# Side-chain substitutions in a minibinder against a Streptomyces CdiI domain

The site considered here, on a CdiI immunity protein domain-containing protein from Streptomyces, poses a problem of mixed chemistry. Exposed leucine, isoleucine, valine and proline side chains lie among arginines and glutamates, so a binder has to cover nonpolar surface while leaving charged groups either paired or open to water. All structures and binding outcomes described here were computed, and none was measured.

Target sequence: MLDRPALLADHIRRSVAEGLVPAPASPATHGEWHACFPELGQFLGGWFSQDMPDEFDGHEAAVDDYAATTDRRLVARLVGETRELPALGLDEAEYAVGVAELGMEVEVLAPYGPSGWPALVAARLG

Starting binder, 66 residues in three helices: SNLFIELYEKYKSGKYSEKERKEMIKLAKEMIVVAEVLIEEEDDAAALNKLFRIEWILEEIVKELQ

Co-folded model of the target and the binder:
Amino acid sequence: MLDRPALLADHIRRSVAEGLVPAPASPATHGEWHACFPELGQFLGGWFSQDMPDEFDGHEAAVDDYAATTDRRLVARLVGETRELPALGLDEAEYAVGVAELGMEVEVLAPYGPSGWPALVAARLG
Amino acid sequence: SNLFIELYEKYKSGKYSEKERKEMIKLAKEMIVVAEVLIEEEDDAAALNKLFRIEWILEEIVKELQ
């Protein structure tokens, strides 16, 4: 007989294993964006501020520096958060709002656009 | 049975009493605590993606029902 926390953990694990994980609701406010995507906010605000072009030779160099200087578990959290973005059902304008709310102050990498560039980041780091 | 799935389906239905609403908030908060422990223990990126989605859904349930 499992105690209550162990029972809840078992049920959550089963949902993960069985793929029974519903799509989340979209964030609406600045605070909701950061509550839902805290590591993505740290990544975008820290490595993709207005200073990014002075500090790095392009977007990929900034991504690689993040990965080289960040704890492995936090990098995994970033990848997980970024892979949740498509589940929100956003159009390109909504993606642009989301990355801006999360602290990105430079343009996303051409030609990928607001939706394609986060997907490239998840692929590079996953 | 799966308590997370039952909670989610009840939440989406919108059909619950005031007593049930309070029980749903309590359960969602308990599950958030457990999900954070599982996230701390998990190294697999695919499993982490699903755990973050579950945690996010639970946070939304708490926010919407409070």

Each step made one or two substitutions in the running best, initially the starting binder, and was compared with it. Residues belong to the binder unless identified as the target's.

## The third helix and neighbouring positions

Step 1 introduced E55K, and predicted binding was essentially unchanged. Neither glutamate nor lysine at this third-helix position made a lasting contact with the target, which probably explains why reversing the charge mattered so little. The starting binder was retained.

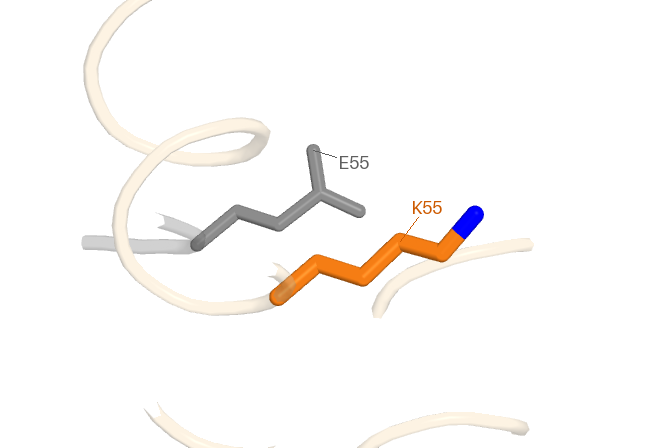
E55K, with the old side chain gray and the new one orange; target residues, blue in close-ups, are too distant to appear here. Each close-up shows one of several predicted models, with close polar atoms joined by dashes; the text counts only contacts that most of the models share.

With A46D and E60Q, both in the third helix, step 2 was predicted to bind better and became the running best. Position 46 had no stable target partner before or after, and Gln60 gave up the glancing contact of Glu60 with target Ala25. Asn49 also lost its hydrogen bond to the backbone of target Gly80. These contacts do not explain the gain.

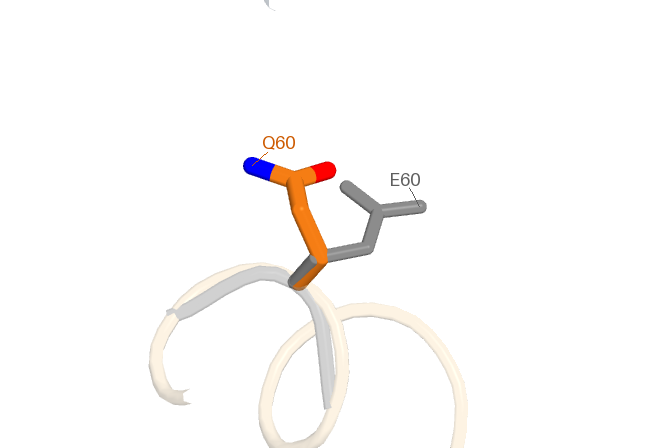
E60Q, with the old binder superimposed on the new pose and no target residue near enough to draw.

Step 3 combined F4Q with R53V and was predicted to bind far worse. Phe4, in the first helix, had rested on target Pro22, while Arg53, in the third, had lain against target Val21 and formed a salt bridge with target Glu84. The variant could not be placed reliably on the target. Losing either the aromatic packing or the charge pair could have been responsible.

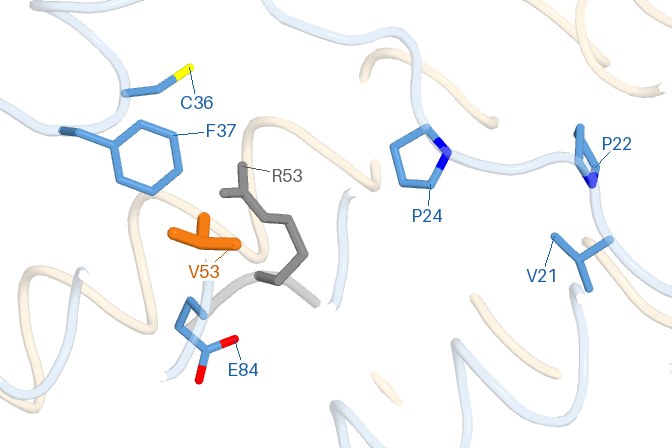
R53V beside target Val21, Pro22, Pro24, Cys36, Phe37 and Glu84.

Predicted binding was also far worse in step 4, with E30F and R53W. Aromatic rings replaced the side chains that had formed salt bridges from Glu30, in the second helix, to target Arg4 and from Arg53 to target Glu84. No dependable binding mode emerged. Added nonpolar bulk apparently could not stand in for these complementary charges.

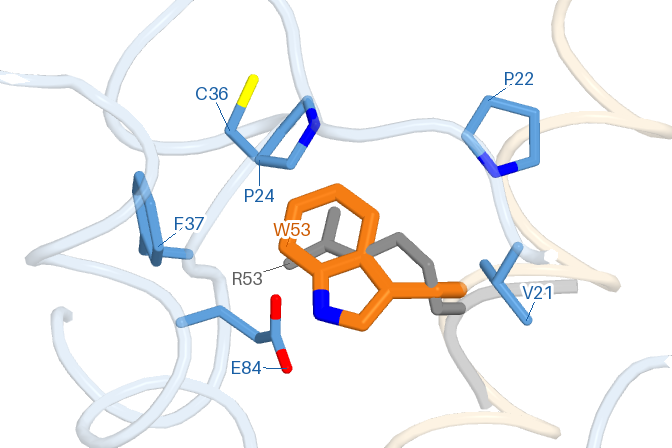
R53W with target Val21, Pro22, Pro24, Cys36, Phe37 and Glu84.

Step 5, V34I with D43E, was predicted to bind about as well as the running best. In the second helix, Ile34 kept valine's contacts with target Leu8, Ala9 and Ile12 and also reached target Pro5. In the following loop, Glu43 only grazed target Arg72, with which Asp43 had formed a salt bridge. Glu40 gained a salt bridge to target Arg73, while Glu30 lost its packing against target Arg4. Gains and losses may have cancelled, and neither substitution was kept.

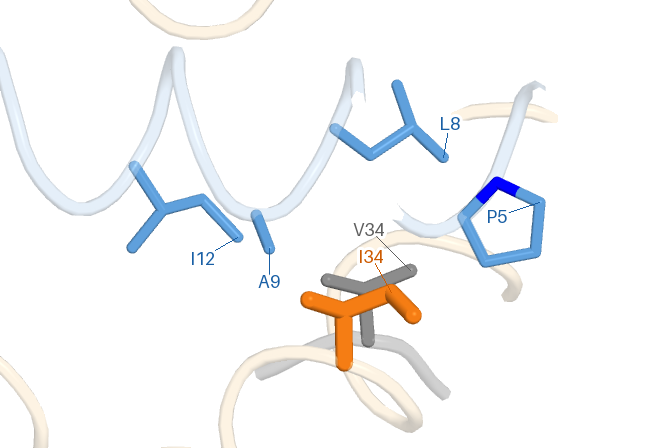
V34I among target Pro5, Leu8, Ala9 and Ile12.

When V34I was paired with R53L in step 6, the variant was predicted to bind worse. Ile34 and Glu40 made the same new contacts as in step 5. Leu53 lay against target Pro24 and Glu84, but lacked arginine's salt bridge and its contact with target Val21. Since V34I had been tolerated earlier, the likelier cause was a hydrocarbon replacing the partner of a target carboxylate.

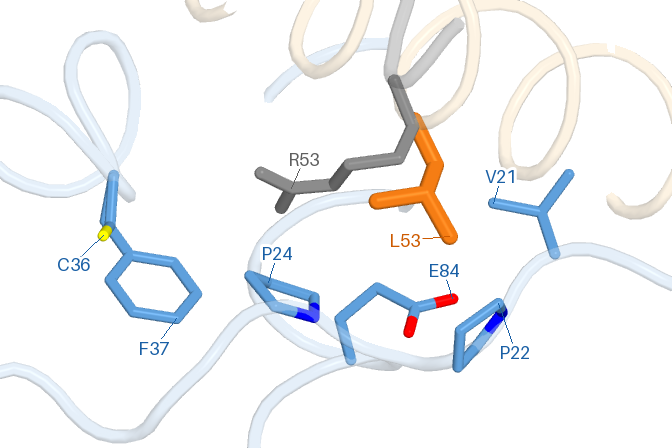
R53L near target Val21, Pro22, Pro24, Cys36, Phe37 and Glu84.

Step 7 made I39L and R53G, giving far worse predicted binding. Ile39, in the second helix, had hydrogen-bonded to target Arg73 through its backbone, which leucine could in principle also do. Glycine, however, removed the whole Arg53 side chain and tends to destabilize helices. That makes R53G a plausible cause, although the variant's placement was too uncertain to assign contacts. The step 2 design remained the running best.

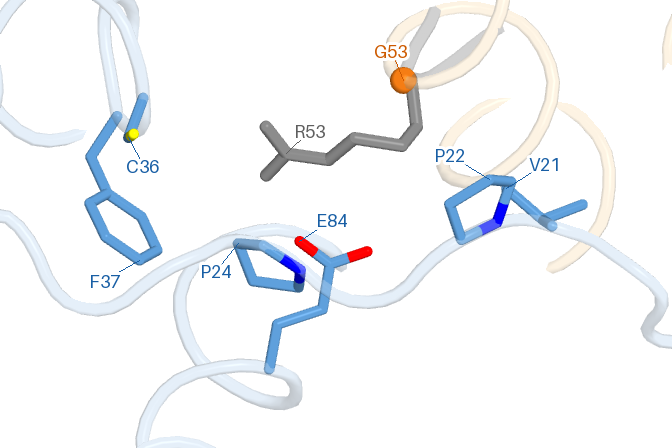
R53G, superimposed on the earlier design's pose, with target Val21, Pro22, Pro24, Cys36, Phe37 and Glu84.

## The target's arginine-rich helix and proline loop

Step 8 introduced A45D and W56Q in the third helix and was predicted to bind far better. Ala45 had only brushed target Ala76, whereas Asp45 packed against it and formed a salt bridge with target Arg72, which Asp43 relinquished. Gln56 preserved tryptophan's packing on target Ala35 and the hydrogen bond to that residue's backbone, but lost contact with target Cys36. A carboxylate on the helix may have been better placed than one on the loop, and glutamine supplied a hydrogen bond with less bulk. The two effects were not separated, and both substitutions were carried forward.

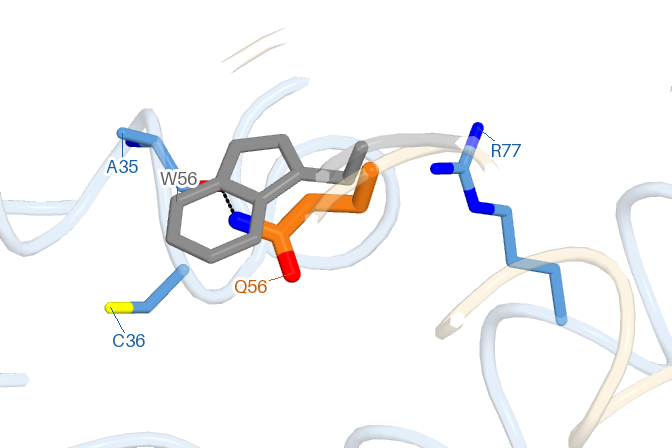
W56Q with target Ala35, Cys36 and Arg77.

F52Q and I57L, in step 9, made predicted binding far worse. From the third helix, Phe52 had spanned target Arg73 and Arg77, but Gln52 reached only the latter. Leu57 met target Pro22 as isoleucine had. Hydrogen bonds were also lost between the Ile39 backbone and target Arg73, and between Arg53 and the backbone of target Cys36. An aromatic ring offers arginine side chains a broad surface, and its removal may have loosened this region.

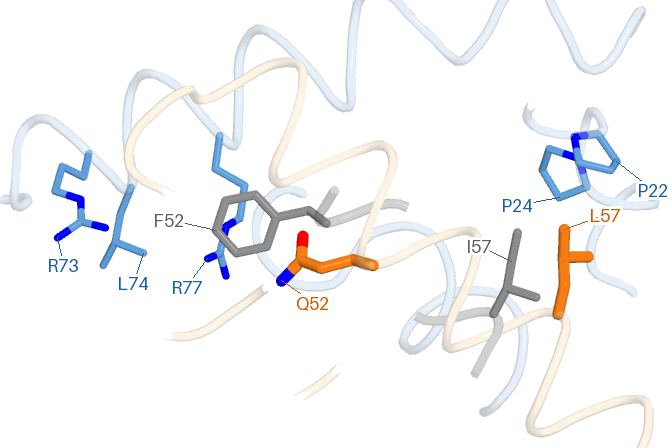
F52Q and I57L with target Pro22, Pro24, Arg73, Leu74 and Arg77.

Step 10, carrying Y8I and L48A, was predicted to bind worse. Ile8 maintained tyrosine's contact from the first helix to target Pro22. In the third helix, Ala48 no longer reached target Arg73, on which leucine had rested, and Phe52 lost that arginine too. New contacts from Phe4 to target Ser15 and from Phe52 to target Pro38 apparently did not compensate. Thinner packing around the arginine is one possible explanation.

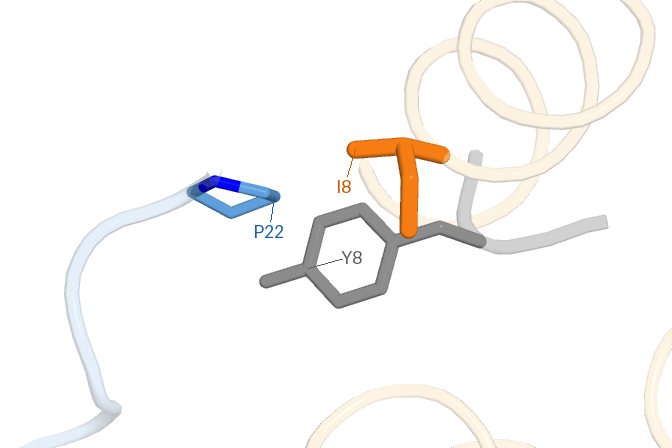
Y8I next to target Pro22.

## The second helix and the following loop

In step 11, E30R with I39V was predicted to bind far worse. Arg30 exchanged glutamate's salt bridge with target Arg4 for one with target Asp3, and Val39 scarcely met target Arg73, losing the backbone hydrogen bond. Leu3 gained contact with target Leu2, while Asn2 stopped packing against target His11. The new charge pair thus did not ensure an equivalent interface, perhaps because it brought a positive charge near target Arg4, though either substitution could have contributed.

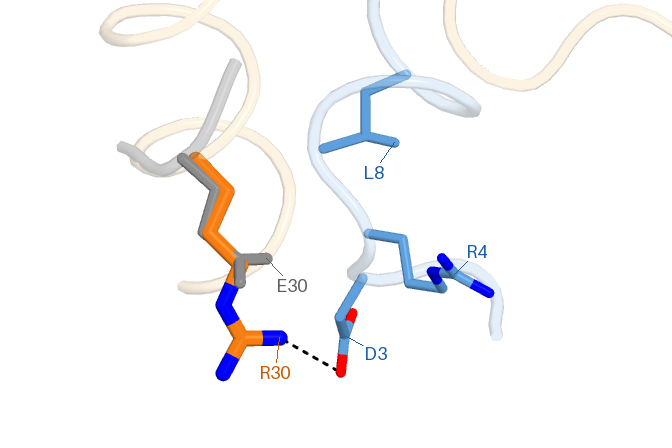
E30R with target Asp3, Arg4 and Leu8.

Step 12 paired M31V with E42Y, and predicted binding was again far worse. Val31 still touched target Leu8 and Ile12, as methionine had. Tyr42 settled on target Val16, whereas Glu42 had skirted target Arg72 and Arg73. The binder's amino terminus also rearranged: Ser1 lost its hydrogen bond to target Arg14, Asn2 left target His11 for the backbone of target Leu20, and Phe4 gained target His11 and Ile12. This suggests a shifted fit, caused by the shorter valine, the bulky tyrosine or both. The step 8 design stayed the running best.

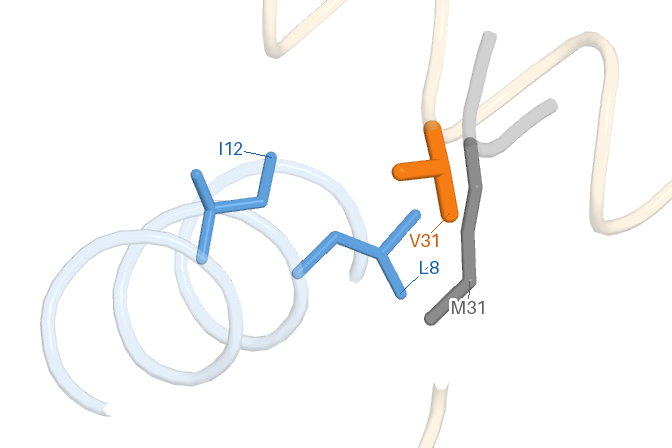
M31V beside target Leu8 and Ile12.

## Around target Ser15 and Val16

A47K alone, in step 13, left predicted binding about the same. The longer lysine packed from the third helix onto target Val16, which alanine had hardly reached. Lysine's methylene groups can cover nonpolar surface, but the contact brought no evident benefit, and the substitution was not adopted at this step.

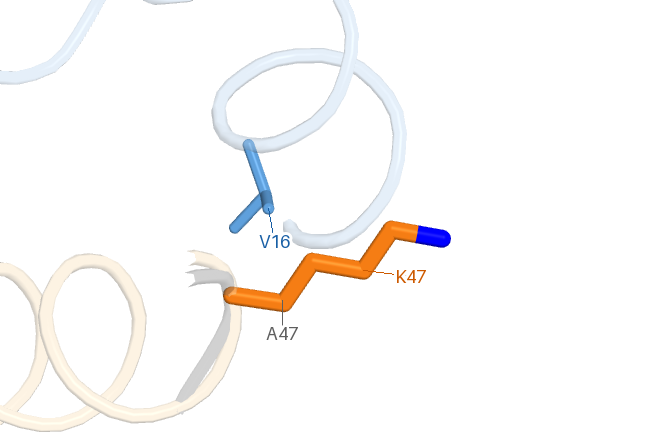
A47K next to target Val16.

Step 14 combined N2L with A47K and was predicted to bind better. Near the amino terminus, Asn2 had hydrogen-bonded to target Ser15 and the backbone of target His11; Leu2 instead packed against target Arg14 and Ser15. Lys47 again met target Val16. The gain came despite the loss of contacts from Ser1, Leu27 and Ile54 to target Arg14, Leu8 and Ile12, respectively. Comparison with step 13 points to N2L, alone or in concert with Lys47. Exposed hydrogen bonds compete with water, so nonpolar packing may have been worth more here. Both substitutions entered the running best.

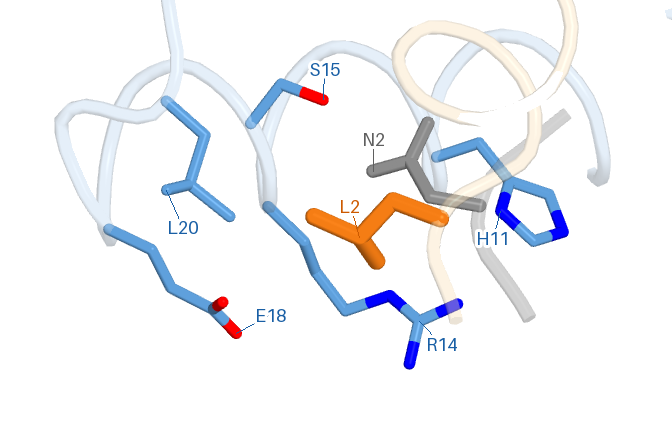
N2L with target His11, Arg14, Ser15, Glu18 and Leu20.

## The central face of the third helix

With R53I and E55R, step 15 was predicted to bind far worse. Arg53 had packed against target Val21 and Pro24, hydrogen-bonded to the backbone of target Cys36 and paired with target Glu84, while Glu55 had only skimmed target Arg77. No trustworthy arrangement was found for the variant. Isoleucine cannot make those polar interactions, and an arginine two positions along, pointing another way from the helix, apparently could not replace them.

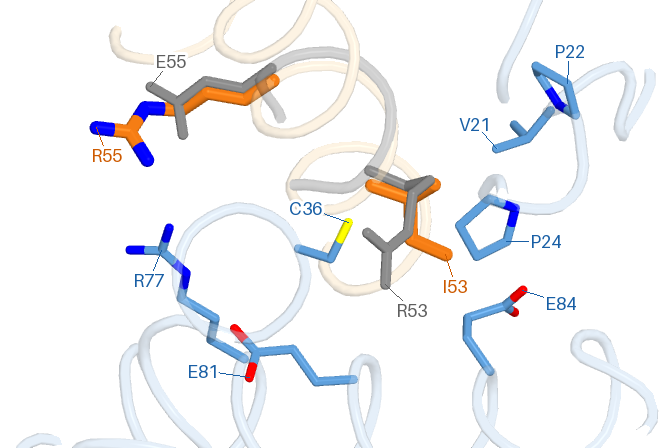
R53I and E55R with target Val21, Pro22, Pro24, Cys36, Arg77, Glu81 and Glu84.

Step 16 introduced N49Y and I57L with no appreciable change in predicted binding. Asn49 had made only marginal contacts, whereas Tyr49 lay across target Arg77, Gly80, Glu81 and Glu84 and hydrogen-bonded to the last. Leu57 stayed on target Pro22, Phe52 gained target Leu74, and Gln56 gained target Pro38 and a hydrogen bond to the backbone of target Cys36. The added contacts did not translate into a gain, and the pair was set aside. Tolerance of I57L here suggests that F52Q was the larger liability in step 9.

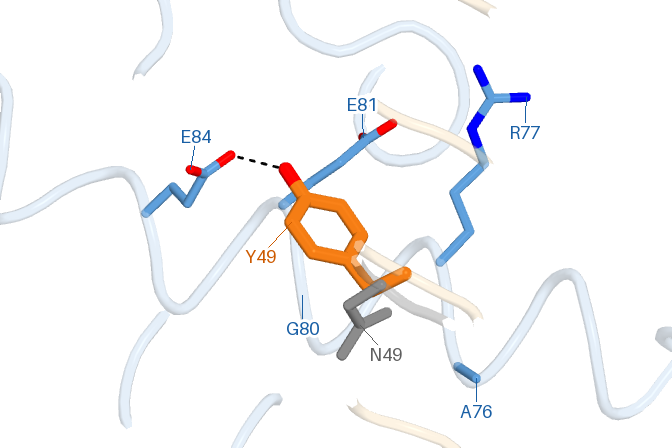
N49Y with target Ala76, Arg77, Gly80, Glu81 and Glu84.

The single substitution of step 17, F52W, gave better predicted binding and was carried forward. Tryptophan engaged target Arg73 and Arg77 as phenylalanine had, probably offering them a larger, more electron-rich ring system. This reading also fits the result with glutamine. Elsewhere, Asn49 gained a hydrogen bond to the backbone of target Ala76, while Glu41 lost a salt bridge to target Arg13 and Gln56 lost its hydrogen bond to target Ala35.

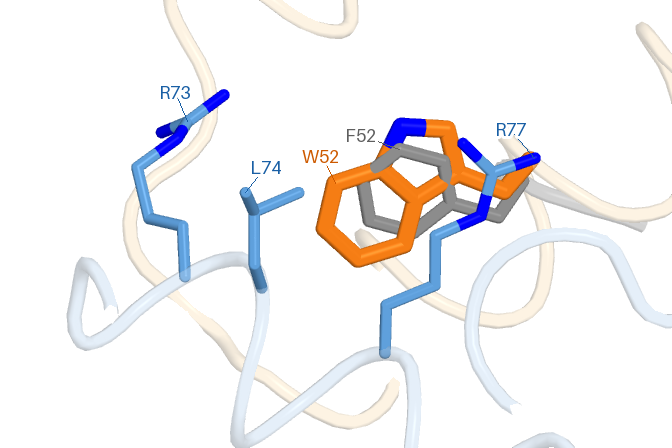
F52W with target Arg73, Leu74 and Arg77.

Step 18, E40M with I57E, was predicted to bind worse. Position 40, in the second helix, stayed at the fringe of target Arg73. Glu57 still touched target Pro22, but put a carboxylate against a nonpolar ring that isoleucine or leucine had covered, a likely though unisolated cost. Gln56 regained its hydrogen bond to the backbone of target Ala35 and lost its packing against target Cys36.

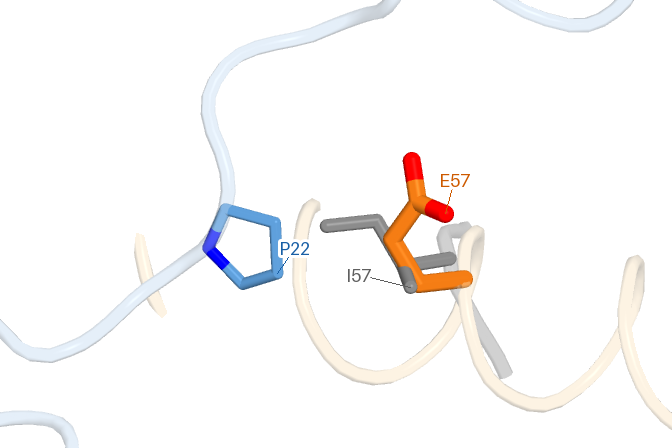
I57E beside target Pro22.

K50W and R53M, in step 19, were predicted to make binding far worse. Lys50 had lain across target Val16 and Val21, next to the Arg53 contacts. The variant had no credible placement, so its contacts are unknown. Tryptophan may have crowded the target valines, and methionine, although long and flexible, lacks arginine's charge and hydrogen-bond donors. Neither was kept.

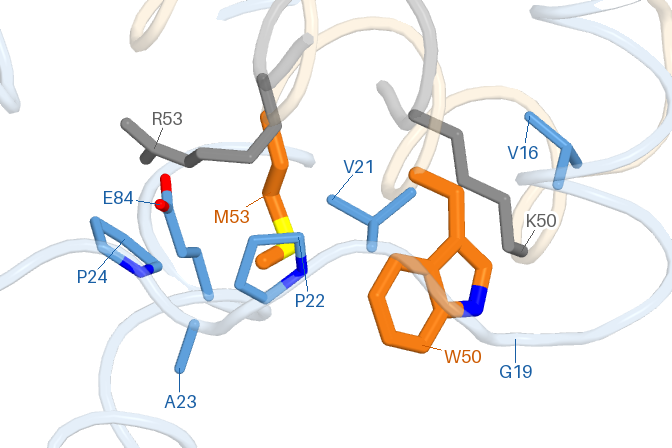
R53M and K50W with target Val16, Gly19, Val21, Pro22, Ala23, Pro24 and Glu84.

## The interface as a whole

The best design overall came from step 17 and carried N2L, A45D, A46D, A47K, F52W, W56Q and E60Q. It was predicted to bind far better than the starting binder, with a confidently modelled interface.

Final binder: SLLFIELYEKYKSGKYSEKERKEMIKLAKEMIVVAEVLIEEEDDDDKLNKLWRIEQILEQIVKELQ

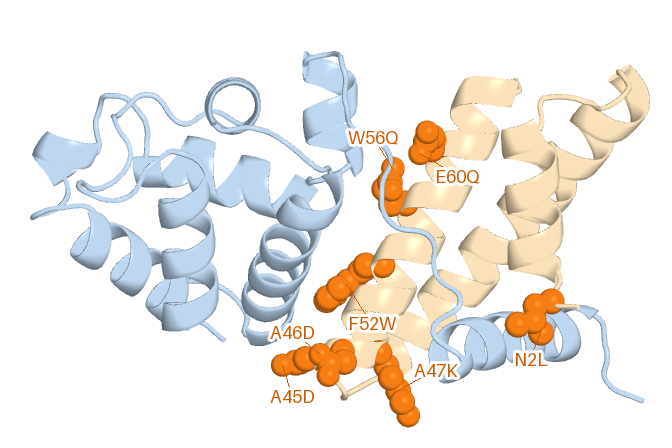
The final complex, with the target pale blue, the binder pale orange and side chains that differ from the start shown as orange spheres.

The predictions favor a third helix that combines packing with matched charges. Position 53 was best served by arginine, whose stem covered target Val21 and Pro24 while its charged tip met target Glu84. Every variant lacking it fared worse, although each also carried a second substitution. Position 52 favored a large aromatic ring against target Arg73 and Arg77, with Leu48 alongside. Aspartate at 45, facing target Arg72, was favored together with glutamine at 56.

Elsewhere, the predictions favor nonpolar cover: leucine at position 2 against target Arg14 and Ser15; Phe4, Tyr8 and Ile57 around target Pro22; and Met31, Val34 and the unvaried Leu38 around target Ile12, bordered by the salt bridge from Glu30 to target Arg4. On evidence from paired substitutions, they argue against removing the charge pairs at 30 and 53, shrinking the side chains at 48 and 52, or placing a charge against target Pro22. Extra contacts alone, such as those of Ile34 or Tyr49, did not ensure better predicted binding.